User: What is the target, and where does the binder sit on it?

Advisor: It is a putative pterin-4-alpha-carbinolamine dehydratase from Streptomyces solincola. The binder, a nanobody, is modelled against a mostly helical surface that mixes charged and hydrophobic side chains. All structures and binding changes here are computed predictions, not measurements.

User: The target sequence is: MGTLAADEVRHRLETMPGWVSDGAGLSKVFRSESFDMSIDFVVAVAELCVEANHHPDLHVRDKRLVTVVFRTRRYGSVTAVDFDLARRVDALFHRMNAI

The starting nanobody is: QVQLQESGGGLVQAGGSLRLSCAASGSISRFIFVGWYRQAPGKQRELVAHSFVGGATKYADSVKGRFTISRDNAKNTVYLQMNSLKPEDTAVYYCNAESIPGSEGIPEYWGQGTQVTVSS

In silico complex, binder last:
Amino acid sequence: MGTLAADEVRHRLETMPGWVSDGAGLSKVFRSESFDMSIDFVVAVAELCVEANHHPDLHVRDKRLVTVVFRTRRYGSVTAVDFDLARRVDALFHRMNAI
Amino acid sequence: QVQLQESGGGLVQAGGSLRLSCAASGSISRFIFVGWYRQAPGKQRELVAHSFVGGATKYADSVKGRFTISRDNAKNTVYLQMNSLKPEDTAVYYCNAESIPGSEGIPEYWGQGTQVTVSS
């Protein structure tokens, strides 16, 4: 998938609370209920992204804060694949917290 | 398409133990959640236990300390060890699994159920 124009990026972000796009890429901070749940979330995101062959940066800090970063490509902005994965990460997080 | 098959149910005296198995037709390492639900006659299906892909577990308050969920990825099997069984544990027990989210949601799989009956 190729990069998206700025207007398209802005439009997609309107329906994706907490996701931000900047020079570092597309990112969101997730707050888990515990360190164990943060680790489970990280493992689940890893499974999703390995299957897609699209590897984000994952940061766990302060036990319960997980940052997921889909870094921008060298010459462009975020892609449609980045947004598809971001939506699936959201679905994963919401499901894990609903249980 | 993954299929789940429960086994290990039966009739047991109060205070006894049973081990339920849930065999999957595919790899369970791709399941984000695996778990057990139960449904007694005239009641809603309720969560018993869940195992998350990273190893965390969650139990209904009514079974905490008595039931243990586990996985054997090599055998593609999920287990529920049930100790100190009570008549109120009598129900049909269902294996449940949810895989990696797709574009159309989270794929979910259910087994057919296995009966557990605890006599006093």

How do they meet?

Advisor: Numbering runs sequentially along each chain, without an antibody scheme. The nanobody's CDR2 loop offers backbone hydrogen bonds to target Asp40, while CDR1 and CDR3 reach target Leu92 and Arg95. Each mutant is built on the working design, meaning the best nanobody so far.

User: Binder Phe33 rests on target Arg95 and Ile99, Val53 on target Val43 and Ala44, and Gly54's backbone bonds to target Asp40. Does the F33D, V53H, G54Q mutant bind more tightly than the start?

Advisor: No; predicted binding is weaker, so the start remains the working design. No reliable pose emerges. Losing hydrophobic contact may hurt, but no single substitution can be blamed.

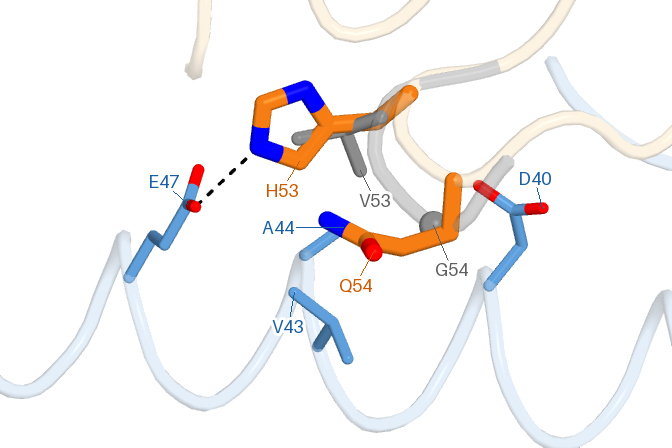
V53H and G54Q, with old side chains gray and new ones orange, beside target Asp40, Val43, Ala44 and Glu47 in blue. Each close-up shows one of several predicted models, with close polar atoms joined by dashes; the text goes by what most predictions agree on, which may be fewer bonds.

User: Binder Gly102, in CDR3, only grazes target Arg88. Is binding increased, decreased or unchanged with G102E?

Advisor: Increased, in the prediction, and G102E is kept. Glu102 also just grazes Arg88, while binder Ser103 gains a hydrogen bond to target Asp84 and binder Phe52 loses contact with target Asp40. Longer-range attraction to the arginine may contribute.

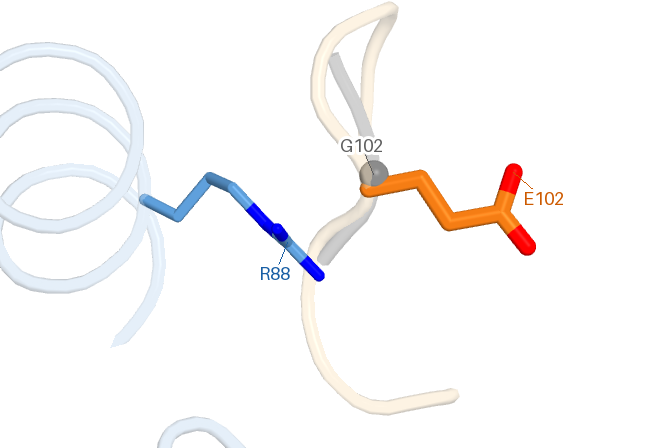
G102E near target Arg88.

User: Binder Arg30 forms a salt bridge with target Glu51, and Ser103 has that bond to Asp84. Weaker or stronger with R30Y and S103Y?

Advisor: Weaker, as modelled, so neither is kept. The pose is uncertain, though tyrosine cannot replace the salt bridge and may be too bulky at 103.

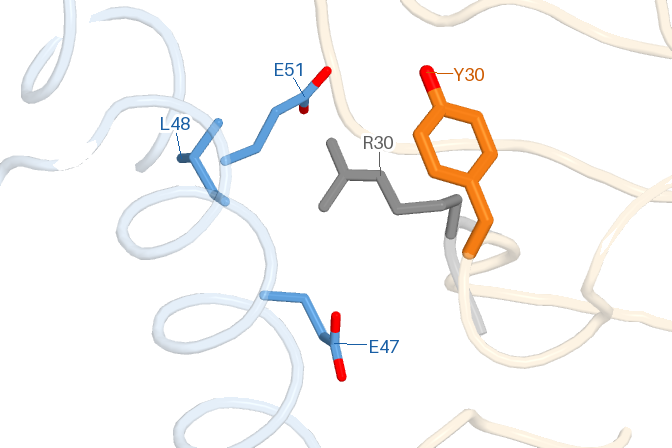
R30Y beside target Glu47, Leu48 and Glu51.

User: In CDR2, Val53 still touches target Val43 and Ala44, and Gly54 bonds to target Asp40. How does binding shift, if at all, with V53R and G54V?

Advisor: Predicted binding shifts upward, and both join the working design. Arg53 forms a salt bridge with target Glu47, Val54 lies against target Asp40 and Val43, and both backbones bond to Asp40. Binder Leu47, Phe52 and Ala56 gain contact with target Ile99, Asp40 and Asp36, respectively. The pair plausibly matches this helix's negative charge while keeping Val43 covered.

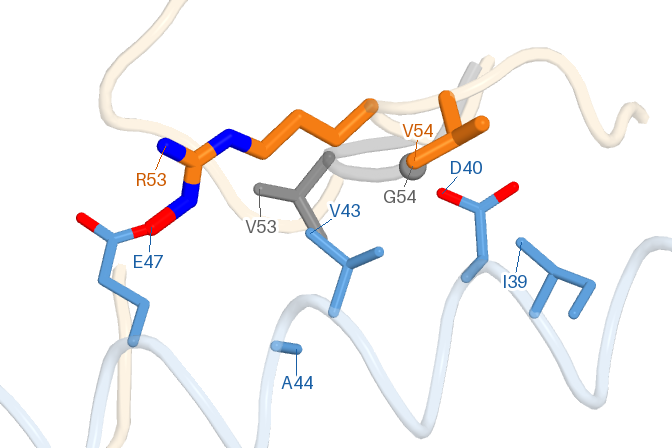
V53R and G54V with target Asp40, Val43, Ala44 and Glu47.

User: Binder Phe52 sits against target Met37, Asp40 and Met96. Binder Pro101 touches target Arg88, Ala91 and Leu92, with a backbone bond to Arg88. What do F52K and P101F mean for target engagement?

Advisor: Probably far weaker engagement, with no dependable pose predicted, so both are dropped. Lysine may be poorly suited to lying between methionines, and phenylalanine could reshape CDR3.

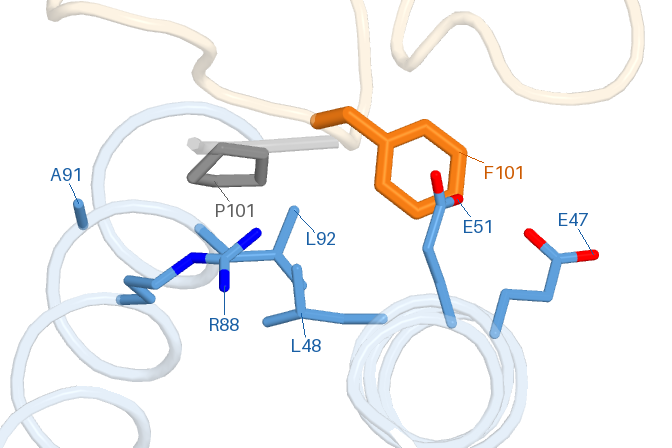
P101F among target Leu48, Glu51, Arg88, Ala91 and Leu92.

User: Binder Ile32, in CDR1, touches target Leu92. Does the I32V mutant bind more tightly than the working design?

Advisor: Yes, it is predicted to, and I32V carries forward. Val32 keeps Leu92 and adds target Met96. The smaller side chain perhaps lets the loop settle closer to this hydrophobic patch.

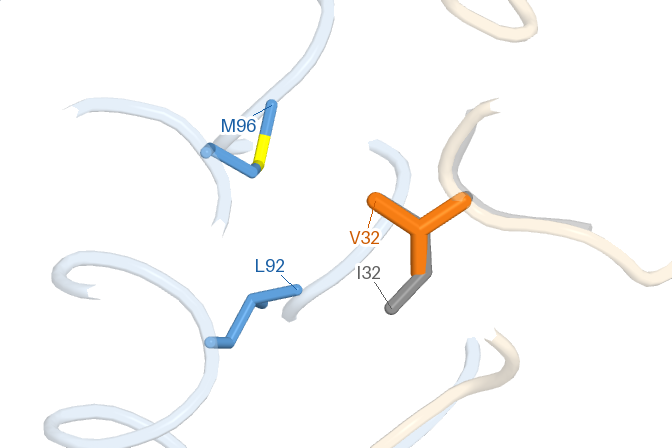
I32V with target Leu92 and Met96.

User: In CDR3, Glu98 pairs with target Arg95, Ser103 bonds to target Asp84, and Glu104 has no lasting partner. Classify the effect of E98L, S103G and E104G on binding.

Advisor: Computed binding is increased, and all three stay. Leu98 lies along Arg95, and both glycine backbones bond to target Arg88, which binder Pro101 releases. Binder Val32 and Phe33 add target Ala44 and Met96, respectively, and binder Lys58 trades target Met37 for a bond to target Asn97's backbone. Glycine's flexibility may let the loop turn toward Arg88, though the three contributions cannot be separated.

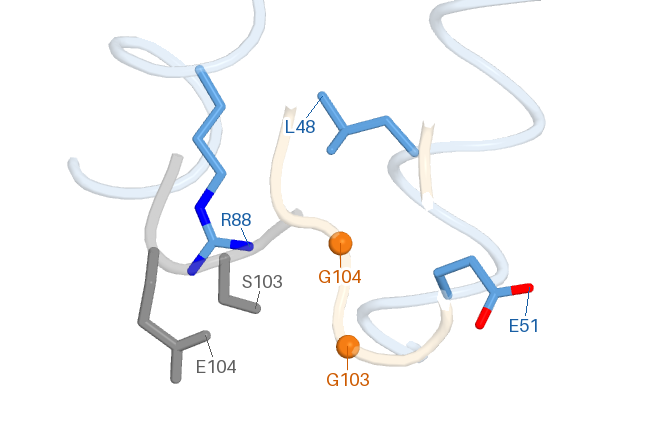
S103G and E104G near target Leu48, Glu51 and Arg88, with the old binder laid onto the new pose.

User: Binder Ala56 touches target Asp36 and Met37 and bonds through its backbone to Asp40; binder Leu98 and Gly103 hold target Arg95 and Arg88. Weaker or stronger with A56D, L98I and G103N?

Advisor: Far weaker, by prediction, and none is retained. The binder cannot be placed with confidence. One suspect is repulsion between the new aspartate and the two target aspartates.

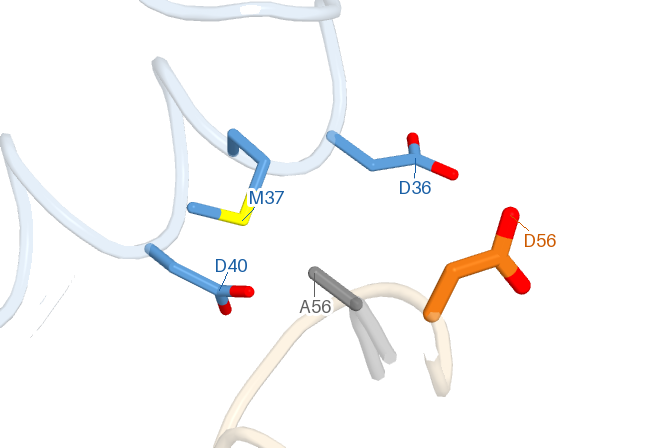
A56D beside target Asp36, Met37 and Asp40.

User: Binder Phe52 still meets target Met37, Asp40 and Met96. Can you tell me how binding shifts with F52I?

Advisor: It shifts sharply downward in the prediction, leaving no trustworthy pose, so Phe52 stays. This lone substitution shows that being hydrophobic is not enough here. The flat ring probably fits against the methionines in a way that branched isoleucine cannot.

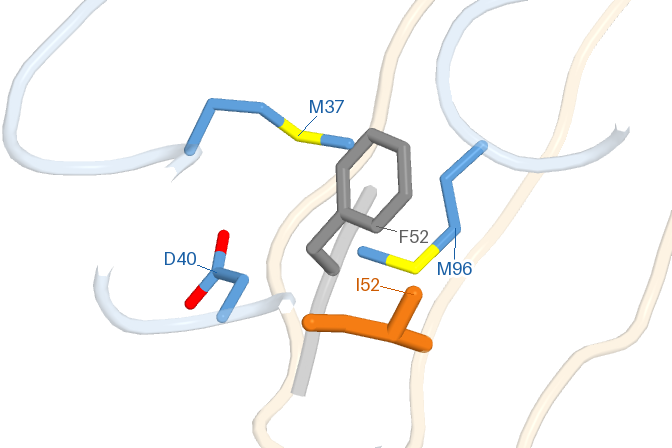
F52I with target Met37, Asp40 and Met96.

User: Binder Phe52 and Ala56 have those same partners, and Ile100 lies on target Ala44, Glu47, Leu48 and Glu51. Predict the consequence of F52M, A56P and I100N.

Advisor: Much weaker engagement is expected, and the working design stands. Without a credible pose, the cause is open. Losing the ring may suffice, but proline also lacks the backbone NH that could bond to target Asp40, and asparagine offers less hydrophobic surface.

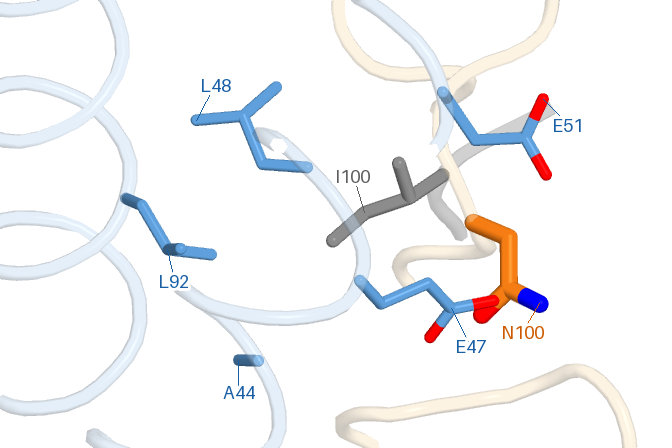
I100N near target Ala44, Glu47, Leu48 and Glu51, with the mutant laid onto the earlier design's pose.

User: Binder Ile106, in CDR3, contacts target Ala91. Does I106L tighten binding?

Advisor: No, predicted binding is essentially unchanged, and Ile106 remains. Leucine reaches target Leu92 as well as Ala91, which suggests that either side chain covers this spot adequately.

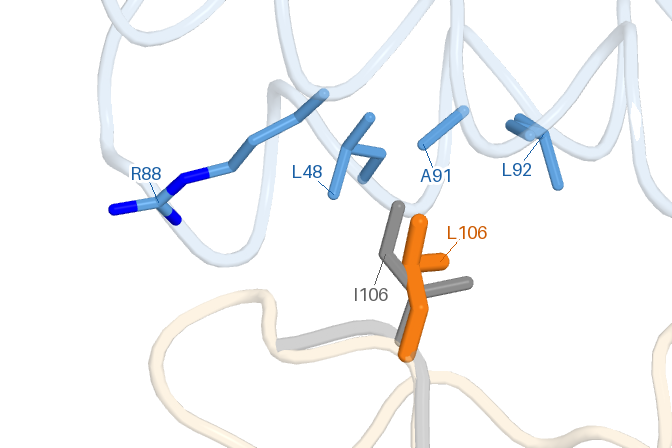
I106L with target Leu48, Arg88, Ala91 and Leu92.

User: Binder Ile100 touches target Ala44, Glu47, Leu48 and Glu51, while Gly105 brushes target Arg88. Increased, decreased or unchanged with I100R and G105D?

Advisor: About unchanged, as computed, so neither is adopted. Arg100 forms a salt bridge with Glu51, and Asp105 hardly reaches Arg88. Nearby contacts rearrange, including a new hydrogen bond from binder Asn96 to target Arg95. The polar gains may simply offset isoleucine's lost packing.

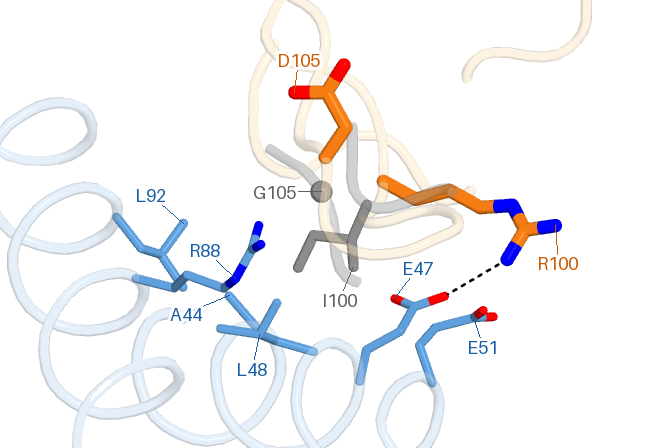
I100R and G105D with target Glu47, Leu48, Glu51 and Arg88.

User: Binder Lys58 pairs with target Glu33 and bonds to the backbones of target Asn97 and Ala98. Binder Pro101 now skims target Glu51, and binder Pro107 has no regular contact. Weaker or stronger with K58N, P101G and P107V?

Advisor: Stronger, as modelled, and all three are kept. Yet Asn58 and Val107 make no persistent contact, and Gly101 only skims Glu51. Binder Leu47 gains target Ala98, while binder Val32 and Ile100 lose target Leu92 and Ala44, respectively. These contacts do not explain the gain.

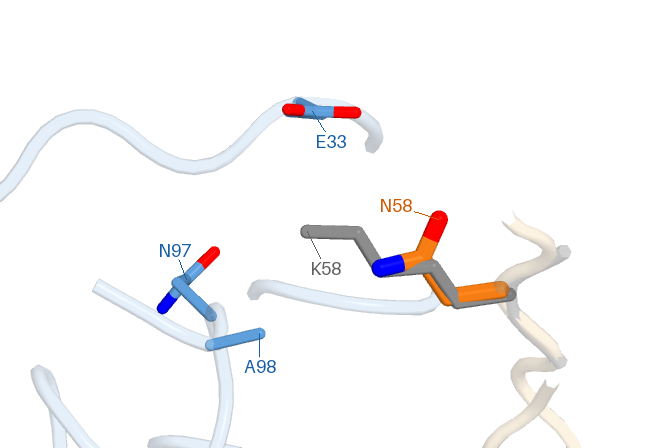
K58N near target Glu33, Asn97 and Ala98.

User: Binder Phe52 rests on the target's methionines, while binder Arg53 and Glu108 form salt bridges with target Glu47 and Arg95. Does binding shift with F52Y, R53K and E108R?

Advisor: It is predicted to shift far downward, so all are discarded. No convincing pose forms. Arg108 could repel Arg95, and tyrosine's hydroxyl may not fit, but neither effect is isolated.

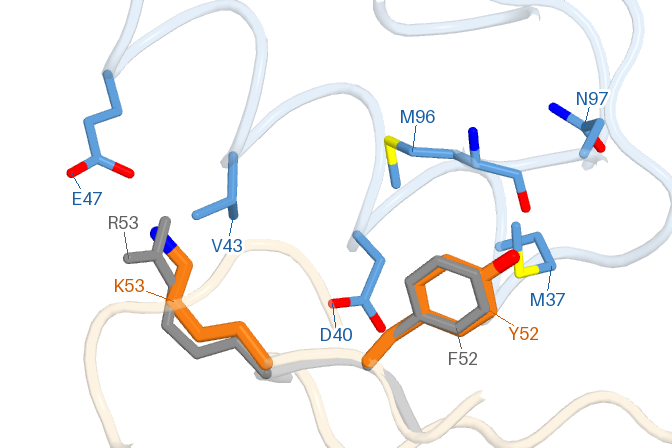
F52Y and R53K near target Met37, Asp40, Glu47 and Met96, with the mutant laid onto the earlier design's pose.

User: Binder Gly55 bonds through its backbone to target Asp40. What do you predict for engagement with G55N?

Advisor: Probably no change in predicted engagement, so Gly55 stays. Asn55 preserves that bond and adds packing and a hydrogen bond with target Asp36. The new bond may merely replace ones made with water.

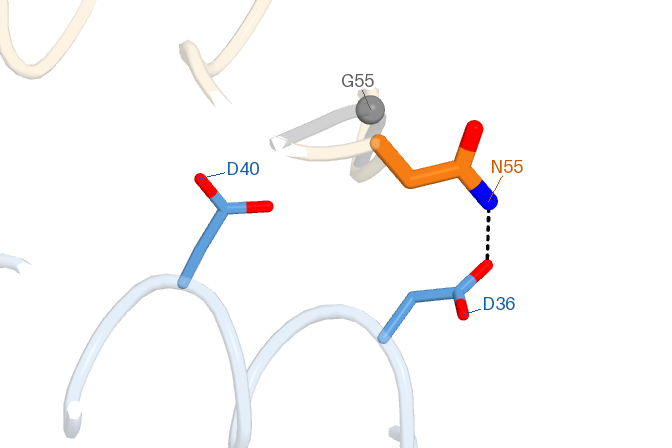
G55N beside target Asp36 and Asp40.

User: Binder Glu102 lightly touches target Glu51, and Gly103's backbone bonds to target Arg88. Does the E102F, G103P mutant bind more tightly?

Advisor: No; modelled binding is weaker, and both are left behind. Phe102 leans on Glu51, but binder Ile100 loses that contact, and neither Pro103 nor Gly104 bonds to Arg88. Rigid proline may prevent the loop shape those bonds need.

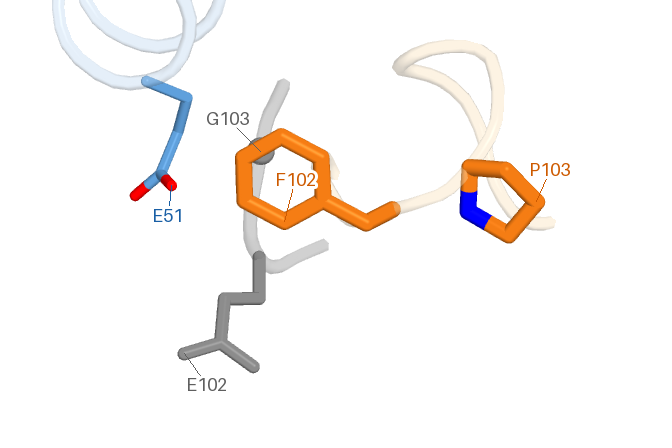
E102F and G103P near target Glu51, with the old binder laid onto the new pose.

User: Binder Phe52 contacts target Met37, Asp40 and Met96, and binder Ile100 contacts target Glu47, Leu48 and Glu51. How would you classify F52W with I100K?

Advisor: Predicted binding is greatly decreased, and neither is kept. The pose is unresolved. Since a mutant with arginine at 100 is tolerated, the oversized tryptophan seems the likelier cause.

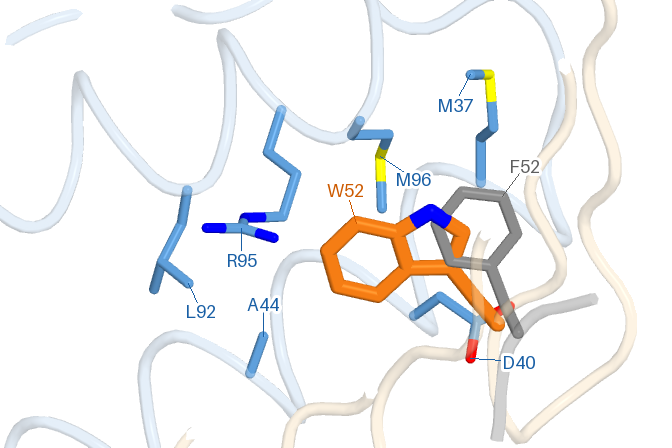
F52W among target Met37, Asp40, Arg95 and Met96.

User: Which design is best overall?

Advisor: The working design carrying I32V, V53R, G54V, K58N, E98L, P101G, G102E, S103G, E104G and P107V. It is predicted to bind far better than the start, with a confidently modelled interface.

Its sequence is: QVQLQESGGGLVQAGGSLRLSCAASGSISRFVFVGWYRQAPGKQRELVAHSFRVGATNYADSVKGRFTISRDNAKNTVYLQMNSLKPEDTAVYYCNALSIGEGGGIVEYWGQGTQVTVSS

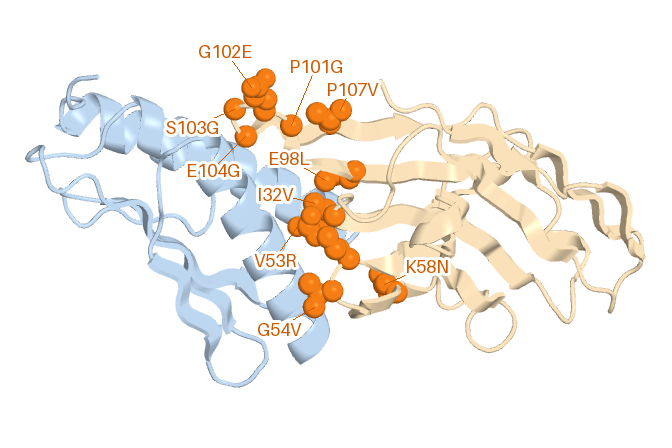
The final complex, with the target pale blue, the binder pale orange and side chains that differ from the start as orange spheres.

User: What does this target want from a binder?

Advisor: The predictions favor phenylalanine at binder position 52, against target Met37 and Met96. Every mutant replacing it fares far worse, although only isoleucine is tested alone. They also favor a CDR2 backbone that bonds to target Asp40 from positions 53 to 56, with arginine at 53 for target Glu47 and valine at 54 for target Val43.

Hydrophobic side chains carry much of the remaining modelled interface: binder Val32 and Phe33 on target Met96, Ile100 on target Leu48, and Ile106 on target Ala91 and Leu92. Target Arg95 receives packing from binder Phe33 and Leu98, hydrogen bonds from Tyr37 and Asn96, and a salt bridge from Glu108. Glycines at binder 103 and 104 present their backbones to target Arg88.

Less firmly, because those substitutions come in groups, the predictions argue against aspartate at binder 33 or 56, positive charge at 108, and larger or rigid residues at 103. Extra contacts alone, as at 55 and 106, need not improve predicted binding.